Target, a coiled coil domain-containing protein from Methanomicrobiales: MTARTAYEEKIQAQFEEFTAEIEKLKDKARTAKEQAQVDYADQIRDLEALRDDLEKQFETFRASGDEAWDEVRQGLDKAAGELGRALDRALVKLKGL

Starting design, an 87-residue minibinder: SMSTLEERRAEAEEIMREARGADDPSPAGAREFLEQEYERAFARLEELDAAGASKEELLRVARRMLILSILINELDREIAAEEDDDD

Structure prediction before any mutation:
């Protein structure tokens, strides 16, 4: 295992965890009262957009081959960081469900 | 399947506590500490790779890098919001 593949495995695992948590939030929103459903829709939409961006950065990383992975890594770091922060904030806000 | 995010959050809180306990506890000072820790972790990951370290060691350091990047993003937003009083 190399430094690059260790990093890739951790990003892959994190992407899968974030995706599962977003699906849990969608399930919670589906069973909530109508007013709460409206409040959650924007948050879930934002989370899904950030997940899609992370997926796109991950595909770029996989496609780069042996290009300077340091630069591609920085893009993945940013995308994962943005989603992780947004998800943490959403979980706190929606805990009252 | 459960609480992996909770474990990440718990580790992140511990790391942030260290950053806030450094010489400059302001958001900018904490960010500087975390950036230095990230650079150290990246250098360590490359060193472990060159030394033929175990998969477990490589993955532990890579996980730390990810947590640090999330915290740096969090502080970057806090710093950007200071002028606007965004909260």
């Amino acid at each position: 295992m190399t430094a690059r593949t260790a990093y890739e495995e951790k990003i892959q695992a994190q992407f899968e965890e974030f995706t599962a948590e977003i699906e849990k939030l969608k399930d919670k929103a589906r069973t909530a009262k109508e007013q709460a459903q409206v409040d959650y829709a924007d948050q879930i939409r934002d989370l899904e957009a950030l997940r899609d961006d992370l997926e796109k950065q991950f595909e770029t990383f996989r496609a780069s081959g042996d290009e300077a992975w340091d630069e591609v890594r920085q893009g993945l770091d940013k995308a994962a960081g943005e989603l992780g922060r947004a998800l943490d904030r959403a979980l706190v806000k929606l805990k009252g469900l | 399947s459960m609480s992996t995010l909770e474990e990440r959050r718990a580790e992140a809180e511990e790391i942030m506590r260290e950053a806030r306990g450094a010489d400059d506890p302001s958001p900018a000072g904490a960010r500087e500490f975390l950036e230095q820790e990230y650079e150290r972790a990246f250098a360590r990951l490359e060193e472990l790779d060159a030394a033929g370290a175990s998969k477990e060691e490589l993955l532990r350091v890579a996980r730390r890098m990810l947590i640090l990047s999330i915290l740096i993003n969090e502080l970057d937003r806090e710093i950007a919001a200071e002028e606007d009083d965004d909260d």

The site was almost entirely helical. It took in the target's N-terminal stretch, from M1 to E21, and a later stretch from W69 to V92. The binder's first helix lay by target E17, E21 and D88, its second reached A3 and the patch from W69 to D77, and its third ran from M1 to R85. All structures and binding changes described here were computed, and none was observed in an experiment. Each variant was compared with its parent, the best design up to that point.

The predicted effect of R8W, in the binder's first helix, was a large decrease in binding. Arginine had formed a salt bridge with target D88, whereas the tryptophan variant could not be placed reliably on the target. A rigid, uncharged ring probably made a poor substitute for a flexible side chain able to reach a carboxylate.

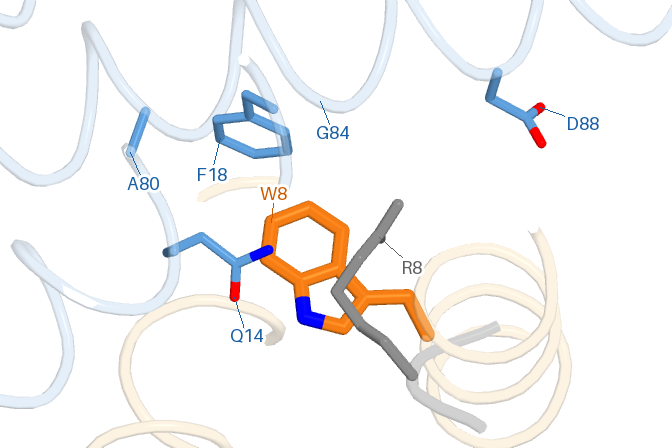
R8W beside target Q14, F18, A80, G84 and D88, with the old side chain in gray, the new one in orange and target residues in blue. Dashes in these pictures mark polar contacts in a single prediction; the text counts only contacts that most of the models share.

R77Q, in the third helix, left the binder predicted to bind about as well as before. Arginine had rested against target R85, putting two positive charges close together. Glutamine kept the packing without the charge, so any repulsion seems to have cost little. The change was not kept.

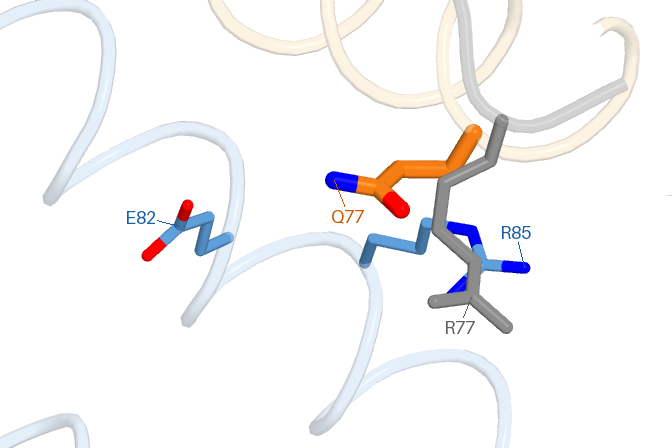
R77Q with target E82 and R85.

In the R9L variant, the binder's modelled hold on the target was essentially unchanged. This first-helix arginine only grazed target D88, and leucine only grazed D88 and V92. Packing elsewhere was reshuffled, with binder L5 trading target E21 for L91, but no net benefit followed and the parent stayed.

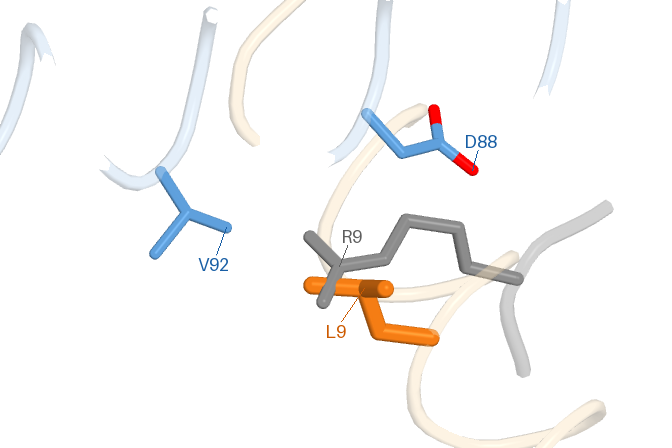
R9L with target D88 and V92.

With M65I in the third helix, predicted affinity fell sharply. Methionine had packed against target Y7, and with isoleucine no dependable complex emerged. Both are hydrophobic, which suggests that shape mattered: methionine is slender and can bend around a ring, while isoleucine branches next to the backbone.

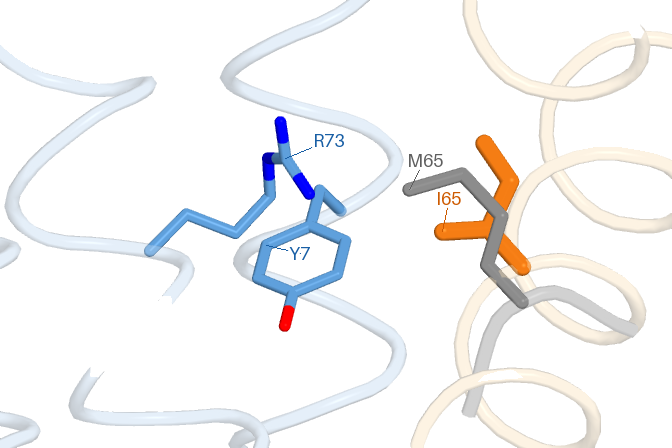
M65I with target Y7 and R73.

For Y38W, in the second helix, the computed result was a large loss of binding. Tyrosine had packed against target R73 and D77 and hydrogen-bonded to both. The variant's position on the target was uncertain, perhaps because the larger double ring did not fit beside this charged pair.

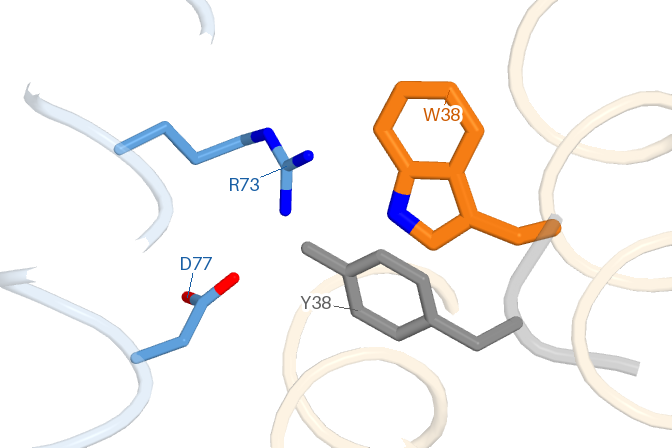
Y38W with target R73 and D77.

L58H, early in the third helix, was predicted to make the binder bind much worse. Leucine had lain against target M1, a pairing of two nonpolar side chains. Histidine gave no trustworthy arrangement, and its flat, polar ring may have been ill suited to that environment.

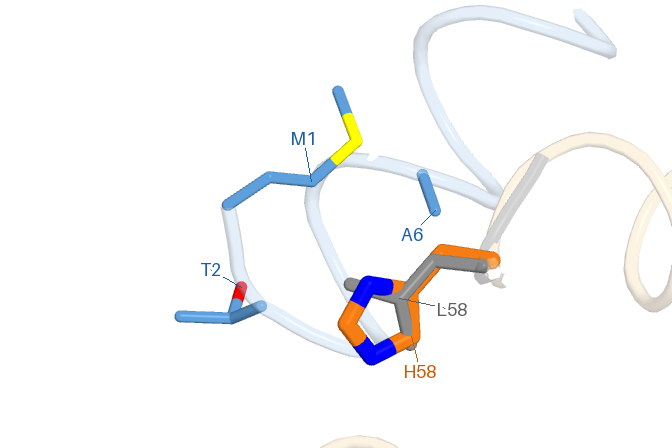
L58H, with the variant laid onto the parent's pose, beside target M1, T2 and A6.

The R63Y variant had a far weaker predicted hold. This third-helix arginine had packed along target K10, as two long side chains can through their carbon stems despite sharing a charge. With tyrosine, the binding geometry was unresolved. Lost flexibility is one possibility, but the old contact alone did not explain so large a drop.

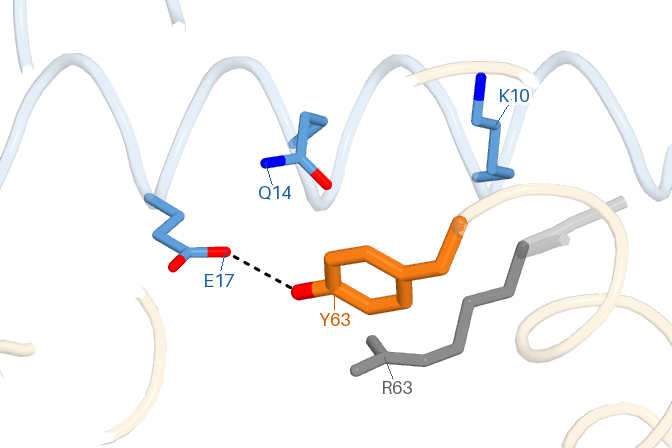
R63Y with target K10, Q14 and E17.

When the binder carried N73E, in the third helix, its expected affinity held steady. Asparagine had packed on target G81. Glutamate kept that contact and formed a salt bridge with K78, but also pressed against the negatively charged E82. Attraction and repulsion may have cancelled, and the change was not adopted.

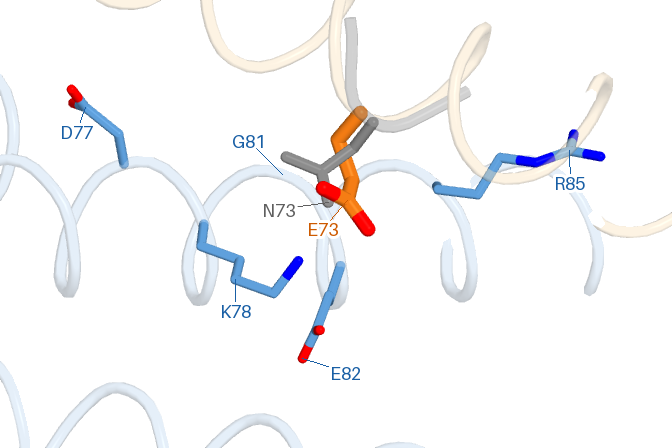
N73E with target D77, K78, G81, E82 and R85.

T4A, near the start of the first helix, brought no appreciable change in predicted binding. Threonine had packed against target E17, which the shorter alanine hardly reached, and binder A62 also lost touch with target A6. Neither contact appeared essential here. The parent was retained.

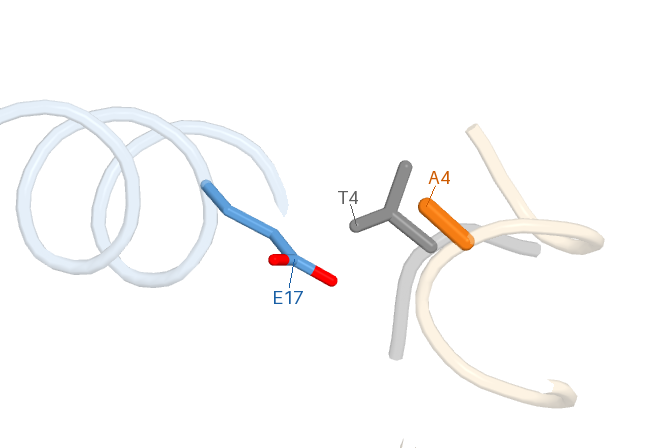
T4A with target E17.

L58A was expected to make the binder bind far less well. It cut the leucine that had met target M1 down to a methyl group, and the complex could no longer be modelled with confidence. Taken with L58H, this suggested a need for both nonpolar character and enough bulk, whether to cover M1 or to support the binder's own fold.

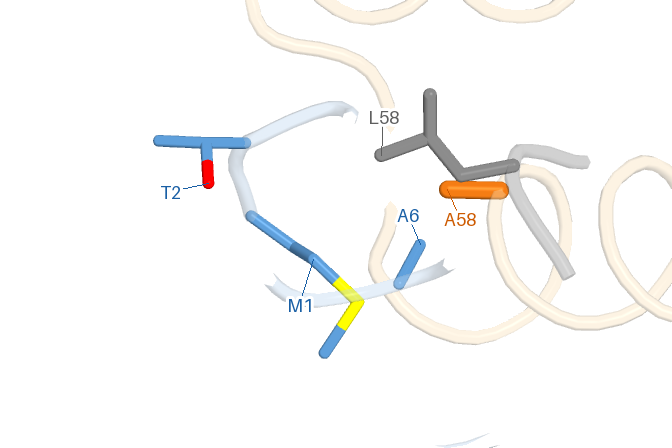
L58A with target M1, T2 and A6.

In the L66K variant, the computed hold was much weaker. Leucine, midway along the third helix, had packed against target Q14, and lysine yielded no convincing placement. The likely difficulty was a positive charge in the middle of the interface, where it would be partly shielded from water and close to target K10.

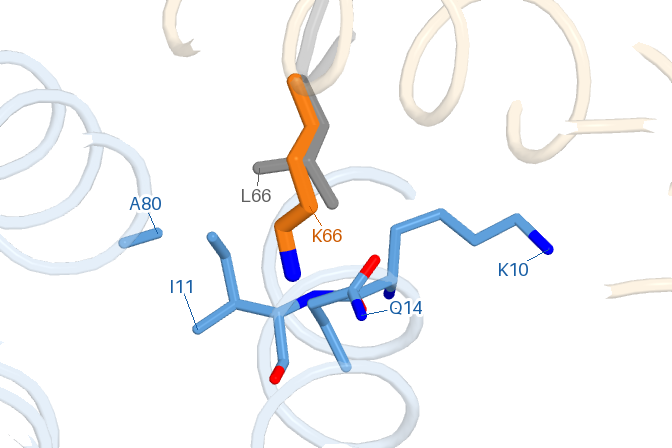
L66K, with the variant laid onto the parent's pose, beside target K10, I11, Q14 and A80.

With L45E in the second helix, modelled affinity dropped steeply. Leucine had covered target A3, and the glutamate variant had no well-defined way of docking. An alanine methyl offers nothing to a carboxylate, so the change probably replaced a hydrophobic contact with a poorly satisfied charge.

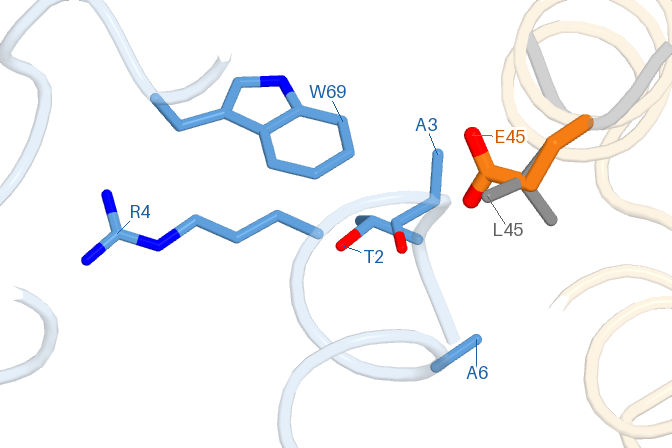
L45E, with the variant laid onto the parent's pose, beside target T2, A3, R4, A6 and W69.

The predicted effect of Y38H was an increase in binding. Histidine gave up tyrosine's hydrogen bonds to target R73 and D77 and merely brushed R73. Elsewhere, binder A62 gained packing on target Y7 and binder M65 on R73, though binder F42 lost R73. Binder R8 switched its salt bridge from target D88 to E17.

The contacts at position 38 did not themselves explain the gain. Since the larger tryptophan had fared badly, a smaller ring may have let the helices settle more comfortably. The Y38H variant became the parent.

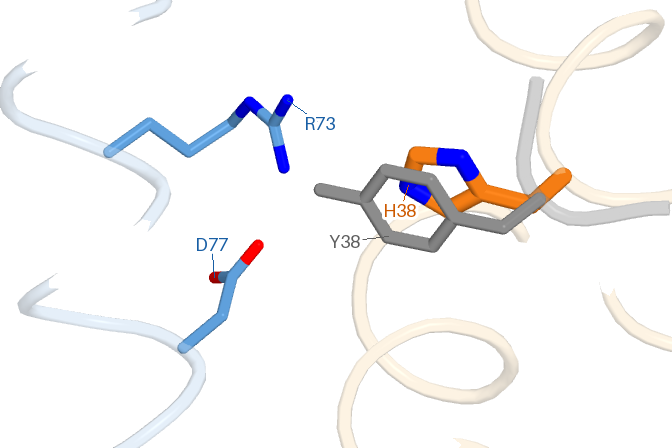
Y38H with target R73 and D77.

A62V, in the third helix, was predicted to make the binder bind better. Alanine had packed on target A6 and Y7, and valine kept both while also reaching K10. Its two extra methyl groups plausibly filled spare room between the helices. Binder H38 now packed against and hydrogen-bonded to target D77, and binder R8 returned from E17 to D88, so the benefit may not have been purely local. A62V was carried forward with Y38H.

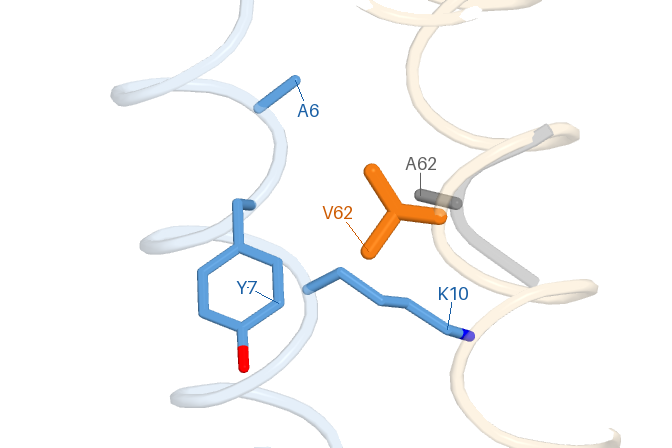
A62V, with the old binder laid onto the new pose, beside target A6, Y7 and K10.

In the E74Y variant, the predicted hold was weaker. This third-helix glutamate had formed a salt bridge with target R85, while tyrosine made only glancing contact with D88. The binder shifted on the target, losing the links from its R8 to D88, its H38 to D77 and its K55 to E9.

New pairings appeared, binder H38 with target K10 and binder E39 with target R73, but binder R31 also came near the like-charged target R85. The negative charge at position 74 had probably helped to keep the binder in register, and the parent kept it.

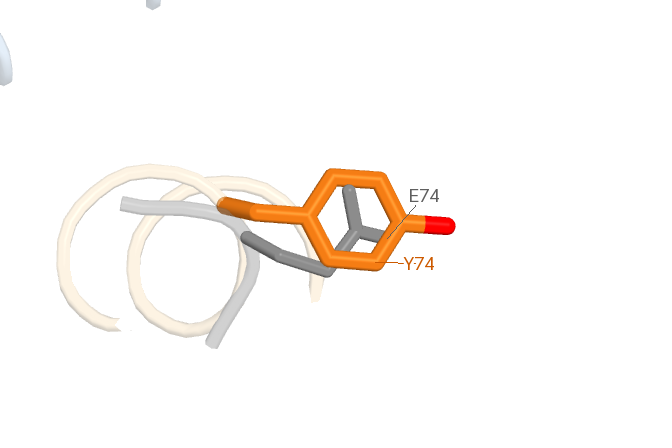
E74Y, with the old binder laid onto the new pose and no target residue close enough to be drawn.

When the binder carried R9K, its computed affinity stayed about level. In this parent, arginine packed against target D88, and lysine did the same. As with R9L, the result pointed to a tolerant position at the rim of the interface. The change was left out.

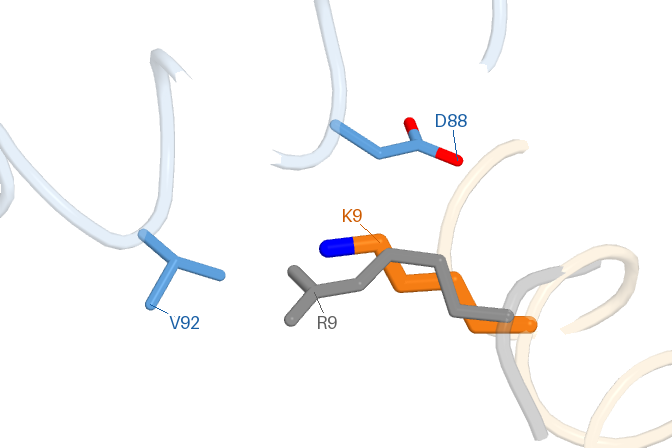
R9K with target D88 and V92.

For F42Y, in the second helix, the prediction was a large decrease in binding. Phenylalanine had nestled against target W69, D70 and R73, and adding a single hydroxyl left no reliable model of the complex. The ring tip may have had too little room, or no partner for a polar group.

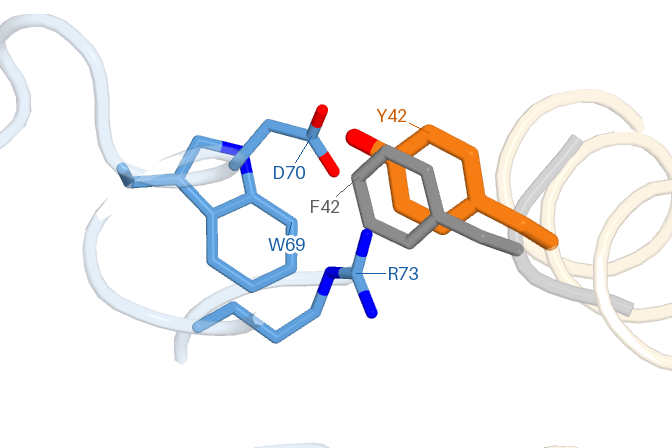
F42Y with target W69, D70 and R73.

L66T was modelled as making the binder bind much worse. In this parent, leucine spanned target Q14 and A80, one from each stretch of the site. Threonine, shorter and more polar, gave no credible bound structure. Together with L66K, it suggested that the position needed a nonpolar side chain long enough to bridge the two.

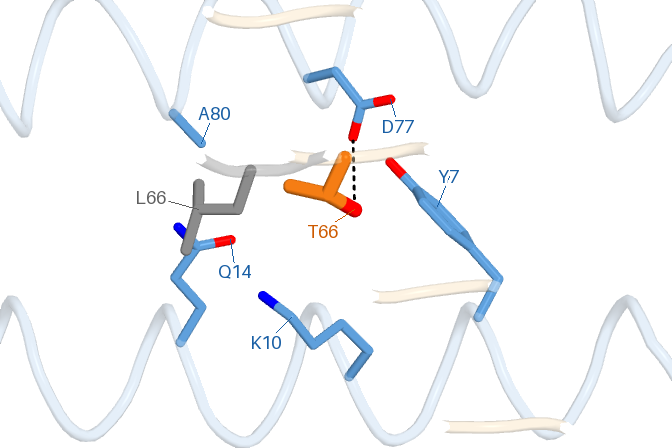
L66T with target Y7, K10, Q14, D77 and A80.

In the L59Y variant, the binder's predicted hold was stronger. This third-helix leucine had packed on target M1 and A6. Tyrosine kept both, extended to E9 and K10, and hydrogen-bonded to E9. A ring with a polar tip seemed well matched to a surface passing from nonpolar to charged.

Binder K55 lost its salt bridge with target E9 and binder V62 its contact with A6, while binder E74 gained packing on target R85 and a salt bridge with R89. The change was kept.

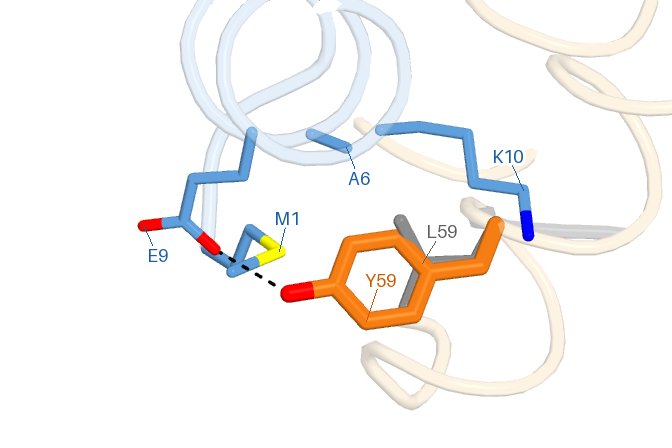
L59Y with target M1, A6, E9 and K10.

The best design overall combined Y38H, A62V and L59Y. It was predicted to bind far better than the starting design, with a confidently modelled interface.

Final design: SMSTLEERRAEAEEIMREARGADDPSPAGAREFLEQEHERAFARLEELDAAGASKEELYRVVRRMLILSILINELDREIAAEEDDDD

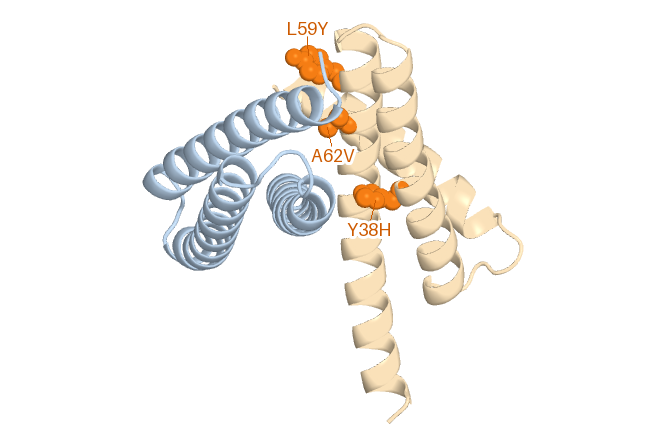
The whole final complex, with the target in pale blue, the binder in pale orange and the side chains that differ from the start as orange spheres.

For this target, the predictions favored a closely fitted nonpolar core on the binder: F42 against target W69, D70 and R73, L45 on A3, L58 on M1 and A6, M65 on Y7, and L66 across Q14 and A80. They preferred valine to alanine at binder position 62, against target Y7 and K10, a tyrosine at 59 that reached E9, and a small polar ring at 38 beside D77. Around that core, they favored keeping binder R8 opposite target D88, R63 along K10, and an acidic residue at 74 facing R85 and R89.

Binder positions 4, 9, 73 and 77 accepted the changes tried with little predicted effect. The changes to avoid, by the same predictions, were charged or polar groups in the core, shrinking L58 or L66, branching near the backbone at 65, and the bulky aromatic rings tried at 8, 38, 63 and 74.